# Side-chain changes in a minibinder against ribonuclease VapC

Target, ribonuclease VapC: MTVLADTSVWIDHWQRGNPRLAQLLEGSAVVIHPFVLGEIALGHVTARAEVLADLATLESPRVAEHDEVLALIERRRLWGRGIGWVDAHLLASALLDRIRLWTLDARLARVARELGAAA

Starting binder: NSESTIKGNFLLDRLLMLLQQAKKEAGKDEEKFEKLSEKVYEALKKFREEIENADFDEEMYEFLFEDYERAKKFFEELIEEVKEIRRR

Predicted starting complex, target first:
Amino acid sequence: MTVLADTSVWIDHWQRGNPRLAQLLEGSAVVIHPFVLGEIALGHVTARAEVLADLATLESPRVAEHDEVLALIERRRLWGRGIGWVDAHLLASALLDRIRLWTLDARLARVARELGAAA
Amino acid sequence: NSESTIKGNFLLDRLLMLLQQAKKEAGKDEEKFEKLSEKVYEALKKFREEIENADFDEEMYEFLFEDYERAKKFFEELIEEVKEIRRR
């Protein structure tokens, strides 16, 4: 029900509109990870201050500790899958809060499905 | 016209986020609800103006307009709900 949308979903929505994201926002079913907010802050975003302030009003999941993410990578053998450190953090947060990760990146989506955390 | 699409979707996101904040305060914190309601009215006005004035392709226009109409209706229903609570 509650969905953690990654950076790829937000960028696609702004560029093309995403009816699913709009519906989830209407239902208060979207959370934003602090690291996704950080990735957006590093990007080229029109009306940057306003967009970041708006996104900051959304609820955030728990952020996994550094060693928890390292342990997840080892236990579930997440290396060599074409996912990054932020992606691993998103997976960890989704598992901690028992929420579903939504991403448009096929490699991250496959890993999320394997972990039972795919939206 | 990709700039208009990006701006339209930013304004839609803002409207939806403000609306959910107002919904959360409805029937709870009266002063906070009133302030959020004013922000929702302004966001609706800005979004409608963007929809009317910018050059969108037909699919994007329909997407934004449908979301605007749905958000507006939801807000009107929320206002009526709060008024009925206060009339008890």

All structures and effects on binding were computational predictions, not measurements.

## Helix 1 and the surface around target W14 and D54

The first mutant, F10→I/D13→M, was a predicted gain for binding and became the working design. Binder D13 had hydrogen-bonded to target H13 and W14, whereas methionine packed against target W10, W14 and L55. Binder I10 kept the phenylalanine's contacts with target W14, T46 and V51, losing V45. Replacing a charge beside this nonpolar patch plausibly helped, although neither change was tested alone.

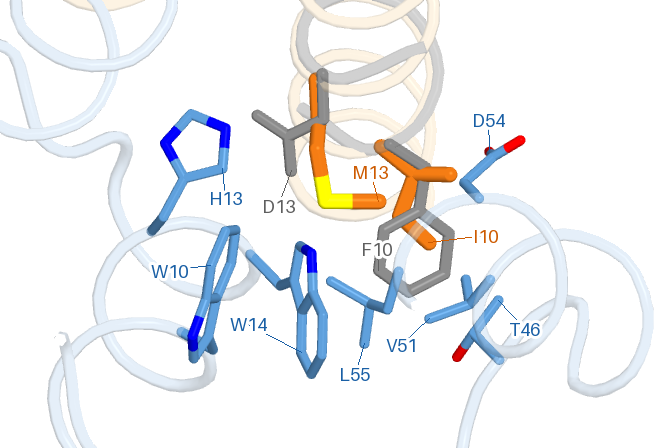
F10→I/D13→M near target W10, W14, V51 and L55, with old side chains gray, new ones orange and target residues blue. Each close-up shows one of several predicted models, with close polar atoms joined by dashes; a bond that most other predictions lack is treated as absent in the text.

With E25→A, predicted binding held about steady, and the change was not kept. Neither side chain made steady contact with the target. Binder M17 lost its packing against target W10 and L25 at no evident cost.

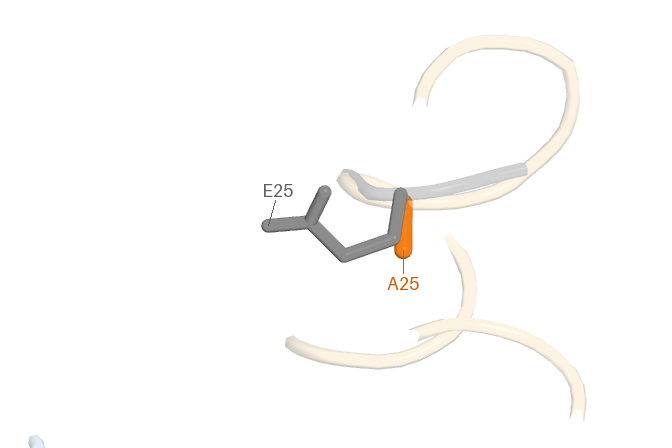
E25→A, with no target residue near enough to be drawn.

I6→V/R14→E/M17→N gave a binder expected to be far poorer than the working design, and it could not be placed reliably. Binder I6 had packed against target W14 and T46, R14 had formed salt bridges with target E50 and D54, and M17 had covered target W10, L25, D54 and L58. Charge repulsion and lost nonpolar packing may both have contributed.

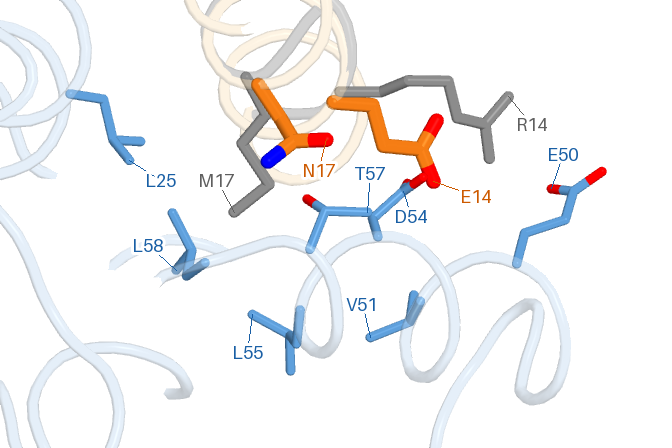
R14→E/M17→N laid onto the earlier design's pose, near target L25, E50, D54 and L58.

## Helices 1 and 3, from target E26 to V51

With Q20→A/Q21→L/R70→F, the modelled binder appeared to bind far less tightly. Binder A20 only grazed target S28, where glutamine had packed, and L21 lost the hydrogen bond to target T57. Binder F70 still lay against target E26 but could not form arginine's salt bridge. Losing these polar links probably contributed.

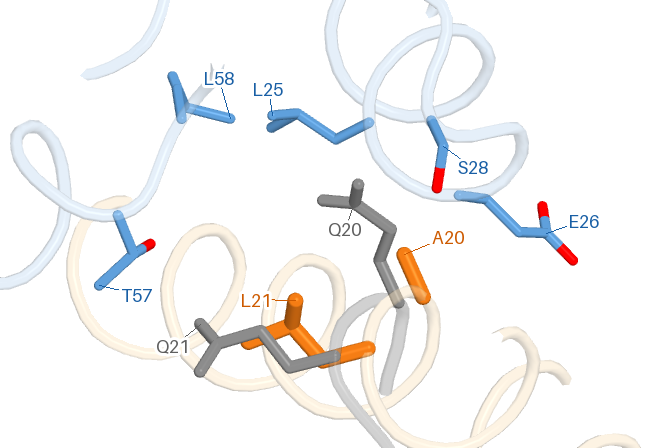
Q20→A/Q21→L beside target E26, S28 and T57.

The complex with the I10→L/M13→L/Q20→Y mutant was predicted to hold far less tightly than that of the working design, and its geometry was uncertain. Binder I10 and M13 had both packed against target W14, and Q20 against target S28. Because the leucines preserved nonpolar character, their shape or the tyrosine's bulk may have been at fault.

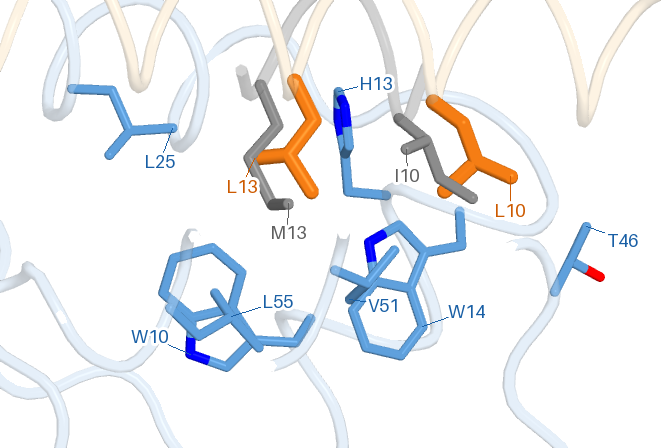
I10→L/M13→L among target W10, W14, V51 and L55.

I10→V/M13→R/D67→P amounted to a large loss for computed binding, with no dependable placement on the target. It shortened binder residue 10 and put a charge where methionine had met target W10, W14 and L55. Proline removed an acid near target E26 but, lacking a backbone NH, may have disrupted binder helix 3.

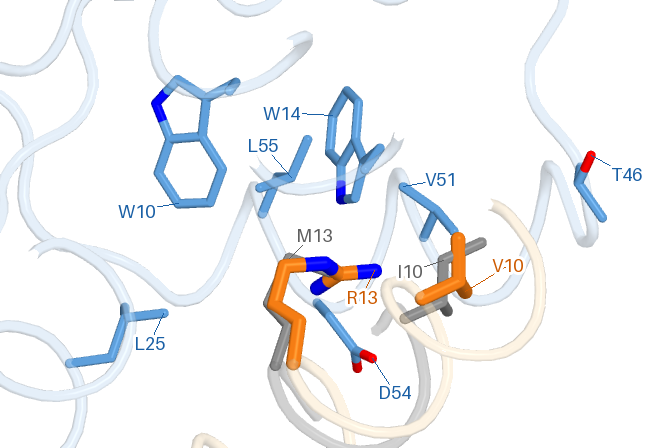
I10→V/M13→R near target W10, W14, T46 and L55.

With R14→H, predicted binding weakened. Binder R14 had made salt bridges with target E50 and D54, while the shorter, mostly neutral histidine reached only D54, through packing and a hydrogen bond. Binder Q21 also lost its hydrogen bond to target T57. A long, positive side chain seemed better suited to the acidic pair.

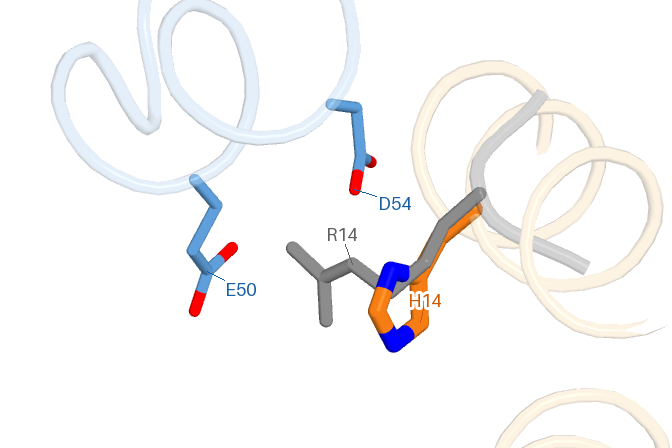
R14→H opposite target E50 and D54.

I10→M/L16→V/F63→R was, by prediction, a much poorer binder than the working design. Binder residue 10 left target W14 and T46 for A47, keeping V51, and residue 16 no longer reached target A22. Binder F63 had rested on target H13, G17, N18 and P19, whereas arginine merely brushed target R16. Thinner packing at all three sites was a plausible cause.

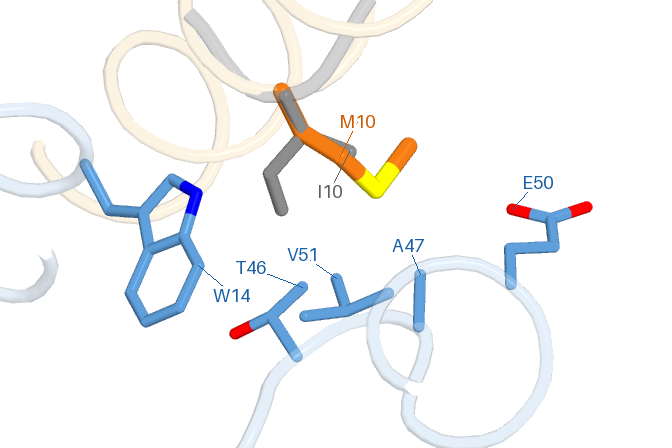
I10→M near target W14, T46, A47 and V51.

## The rim near target R16, A22 and E26

With T5→V/R14→H/D67→S, the binder appeared to bind more tightly in the model, and this mutant became the working design. Binder S67 removed a negative charge near target E26, residue 5 stayed peripheral, and F63 gained contact with target A22. Binder H14 again traded salt bridges for a hydrogen bond to target D54. Since that change had been unfavorable alone, the benefit probably came from its companions, perhaps through relief of repulsion.

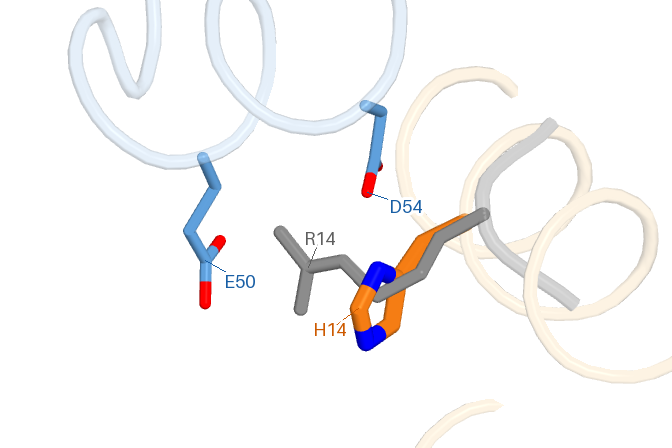
R14→H beside target E50 and D54.

The complex with the V5→I/L12→F mutant was computed to be far weaker than that of the working design. Binder residue 5 still only skimmed target W14, Q15 and R16. Binder F12 packed against target A22, which leucine had hardly touched, while binder L16 lost that contact. The ring may have crowded its neighbor, but the contacts did not explain so large a loss.

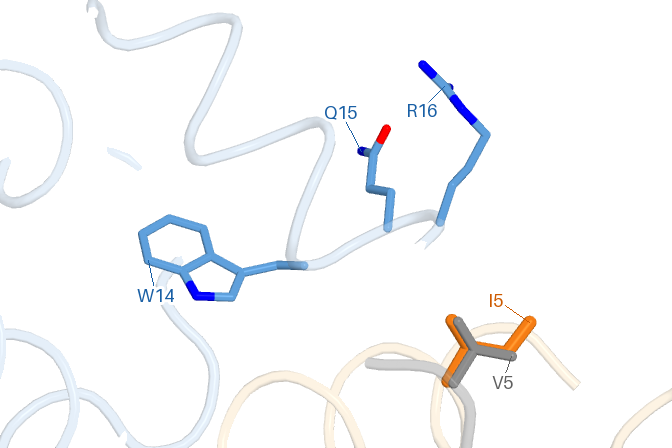
V5→I alongside target W14, Q15 and R16.

N9→Q/L16→K/R70→P registered as a large predicted loss, and no reliable complex emerged. Binder N9 had hydrogen-bonded to the backbone of target H13, L16 had packed against target A22, L25 and E26, and R70 had paired with target E26. A longer amide, a charge in a packing site and a proline in a helix could each have been harmful.

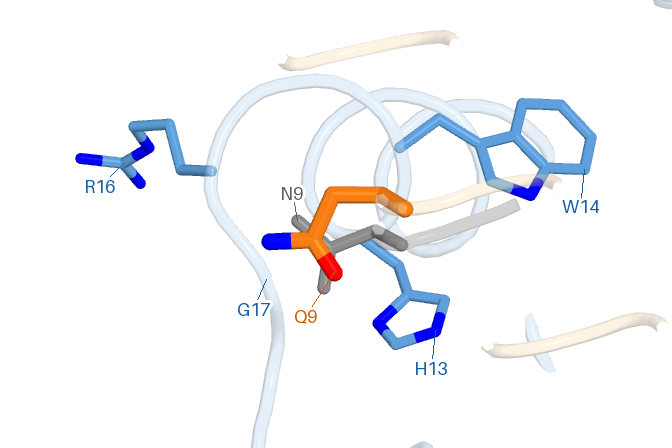
N9→Q near target H13, W14, R16 and G17.

With L12→N/L16→A/R70→S, computed binding weakened sharply, and the binder's position became uncertain. Binder L12 had made only glancing contact. The likelier causes were that alanine was too small to replace L16 against target A22, L25 and E26, and that serine could not keep the salt bridge to target E26.

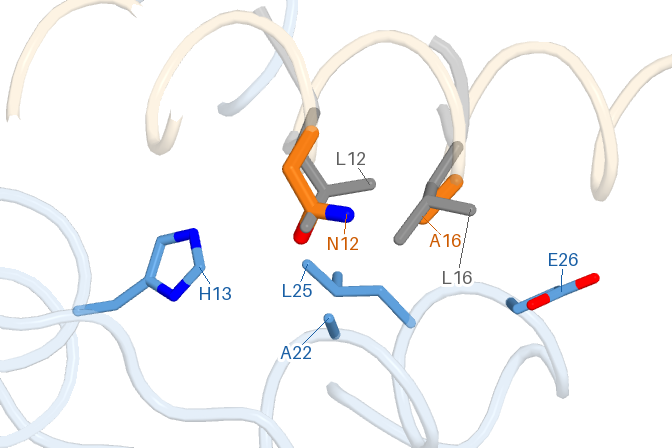
L12→N/L16→A facing target H13, A22, L25 and E26.

## The central nonpolar patch and its edge at target S28

I10→E/F63→L yielded a binder predicted to be far poorer than the working design. Binder E10 kept isoleucine's packing partners and added hydrogen bonds to the backbone of target T46 and A47. Binder L63 only skirted the target surface from G17 to A22 that phenylalanine had covered. Burying a charge, losing the ring, or both may have outweighed the new bonds.

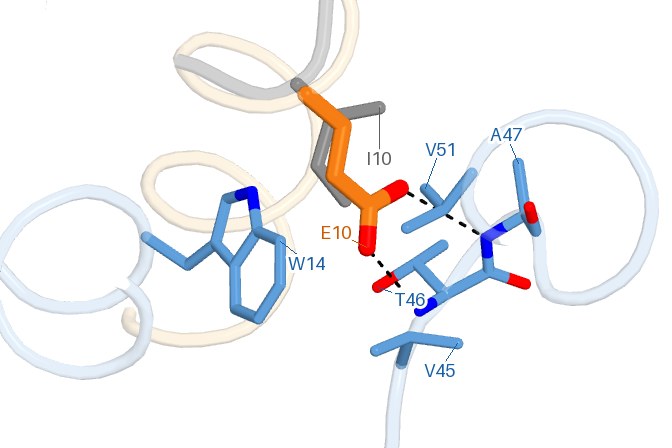
I10→E among target W14, T46, A47 and V51.

With M17→I, the modelled binder appeared to bind more tightly, and the change was carried forward. Isoleucine kept the packing against target D54 and L58 but lost target W10. Binder Q21 gained a hydrogen bond to target T57, while Q20 lost those to target E26 and S28. The contacts alone did not explain the gain, though a less flexible side chain may have suited the site.

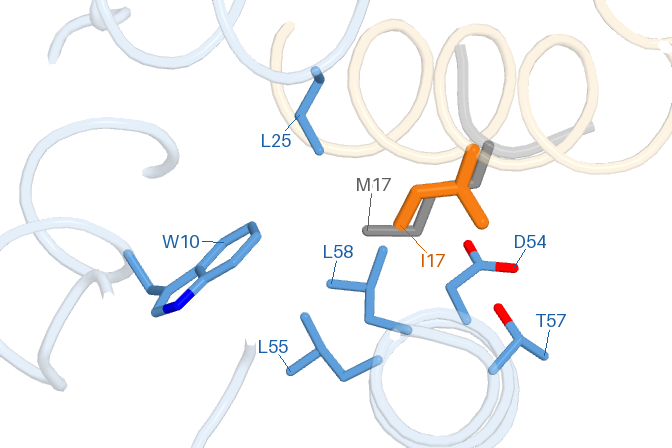
M17→I near target W10, D54, T57 and L58.

The complex with the V5→I/I6→L/M13→F mutant was expected to hold less tightly than that of the working design. Binder I5 now packed against target R16, and residue 6 moved from target T46 to W14. Binder F13 kept target W10 but exchanged W14 and V51 for L25, D54 and L55. Although binder H14 and I17 gained contacts, Q21 lost its hydrogen bond to target T57, suggesting that the new side chains shifted the helix.

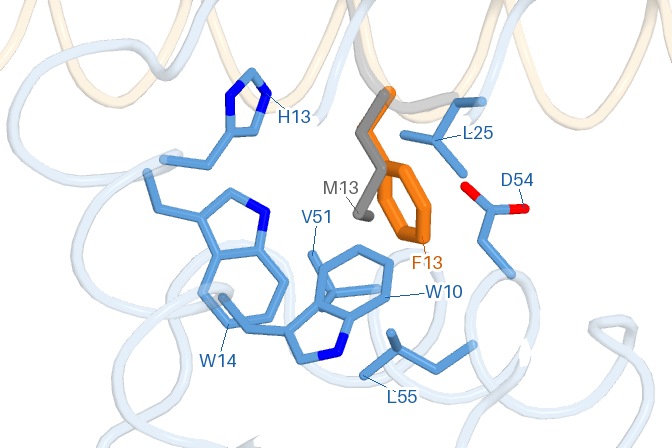
M13→F amid target W10, W14, L25, D54 and L55.

Q20→I/E50→H/F74→Q counted as a predicted gain and became the working design. Binder I20 retained glutamine's contact with target S28 and added nonpolar target L25. Binder Q74 hydrogen-bonded to the backbone of target E26, whereas phenylalanine had made no steady contact, and binder residue 50 stayed outside the interface. Binder K23 also gained a bond to that backbone. Both packing and hydrogen bonding may have helped.

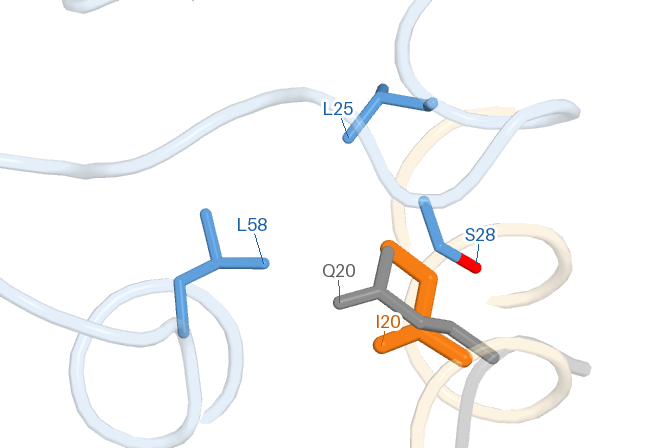
Q20→I next to target L25, S28 and L58.

## The whole interface

This last working design was the best overall and was predicted to bind far better than the start. It carried T5→V/F10→I/D13→M/R14→H/M17→I/Q20→I/E50→H/D67→S/F74→Q.

Final binder: NSESVIKGNILLMHLLILLIQAKKEAGKDEEKFEKLSEKVYEALKKFREHIENADFDEEMYEFLFESYERAKKQFEELIEEVKEIRRR

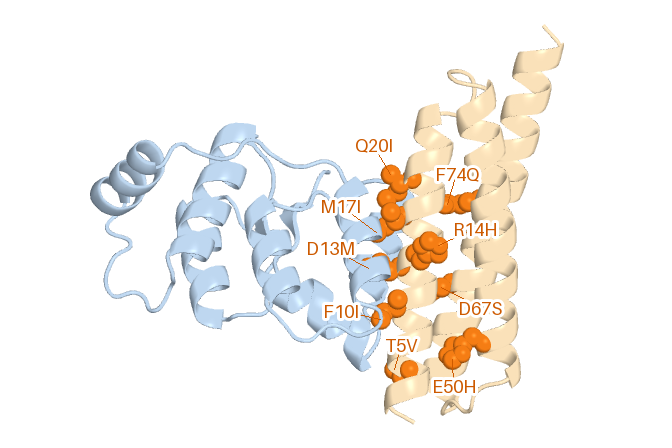
The final complex, with the target pale blue, the binder pale orange and side chains that differ from the start as orange spheres.

The predictions favored a nonpolar stripe on binder helix 1: I10 and M13 against target W14 and V51, L16 and I20 against target L25, and I17 against target L58. On helix 3, they favored aromatic F63 over target G17 to P19. Polar binder residues bordered this core: N9 at target H13, Q21 at T57, K24 at E59, and K23, R70 and Q74 at E26. Binder position 14 suited a hydrogen-bond donor for target D54, with arginine preferred to histidine in the direct comparison, and position 67 seemed better without an acid.

The predictions disfavored mutants with charges at binder positions 10, 13, 16 or 63, an acid at 14, smaller side chains at 16 or 63, loss of R70, or proline in helix 3. Nonpolar character alone did not ensure a gain, since mutants replacing I10 or M13 with other nonpolar residues also fell behind. Most of these preferences were inferred from combined changes, and only M17→I improved predicted binding when tested alone.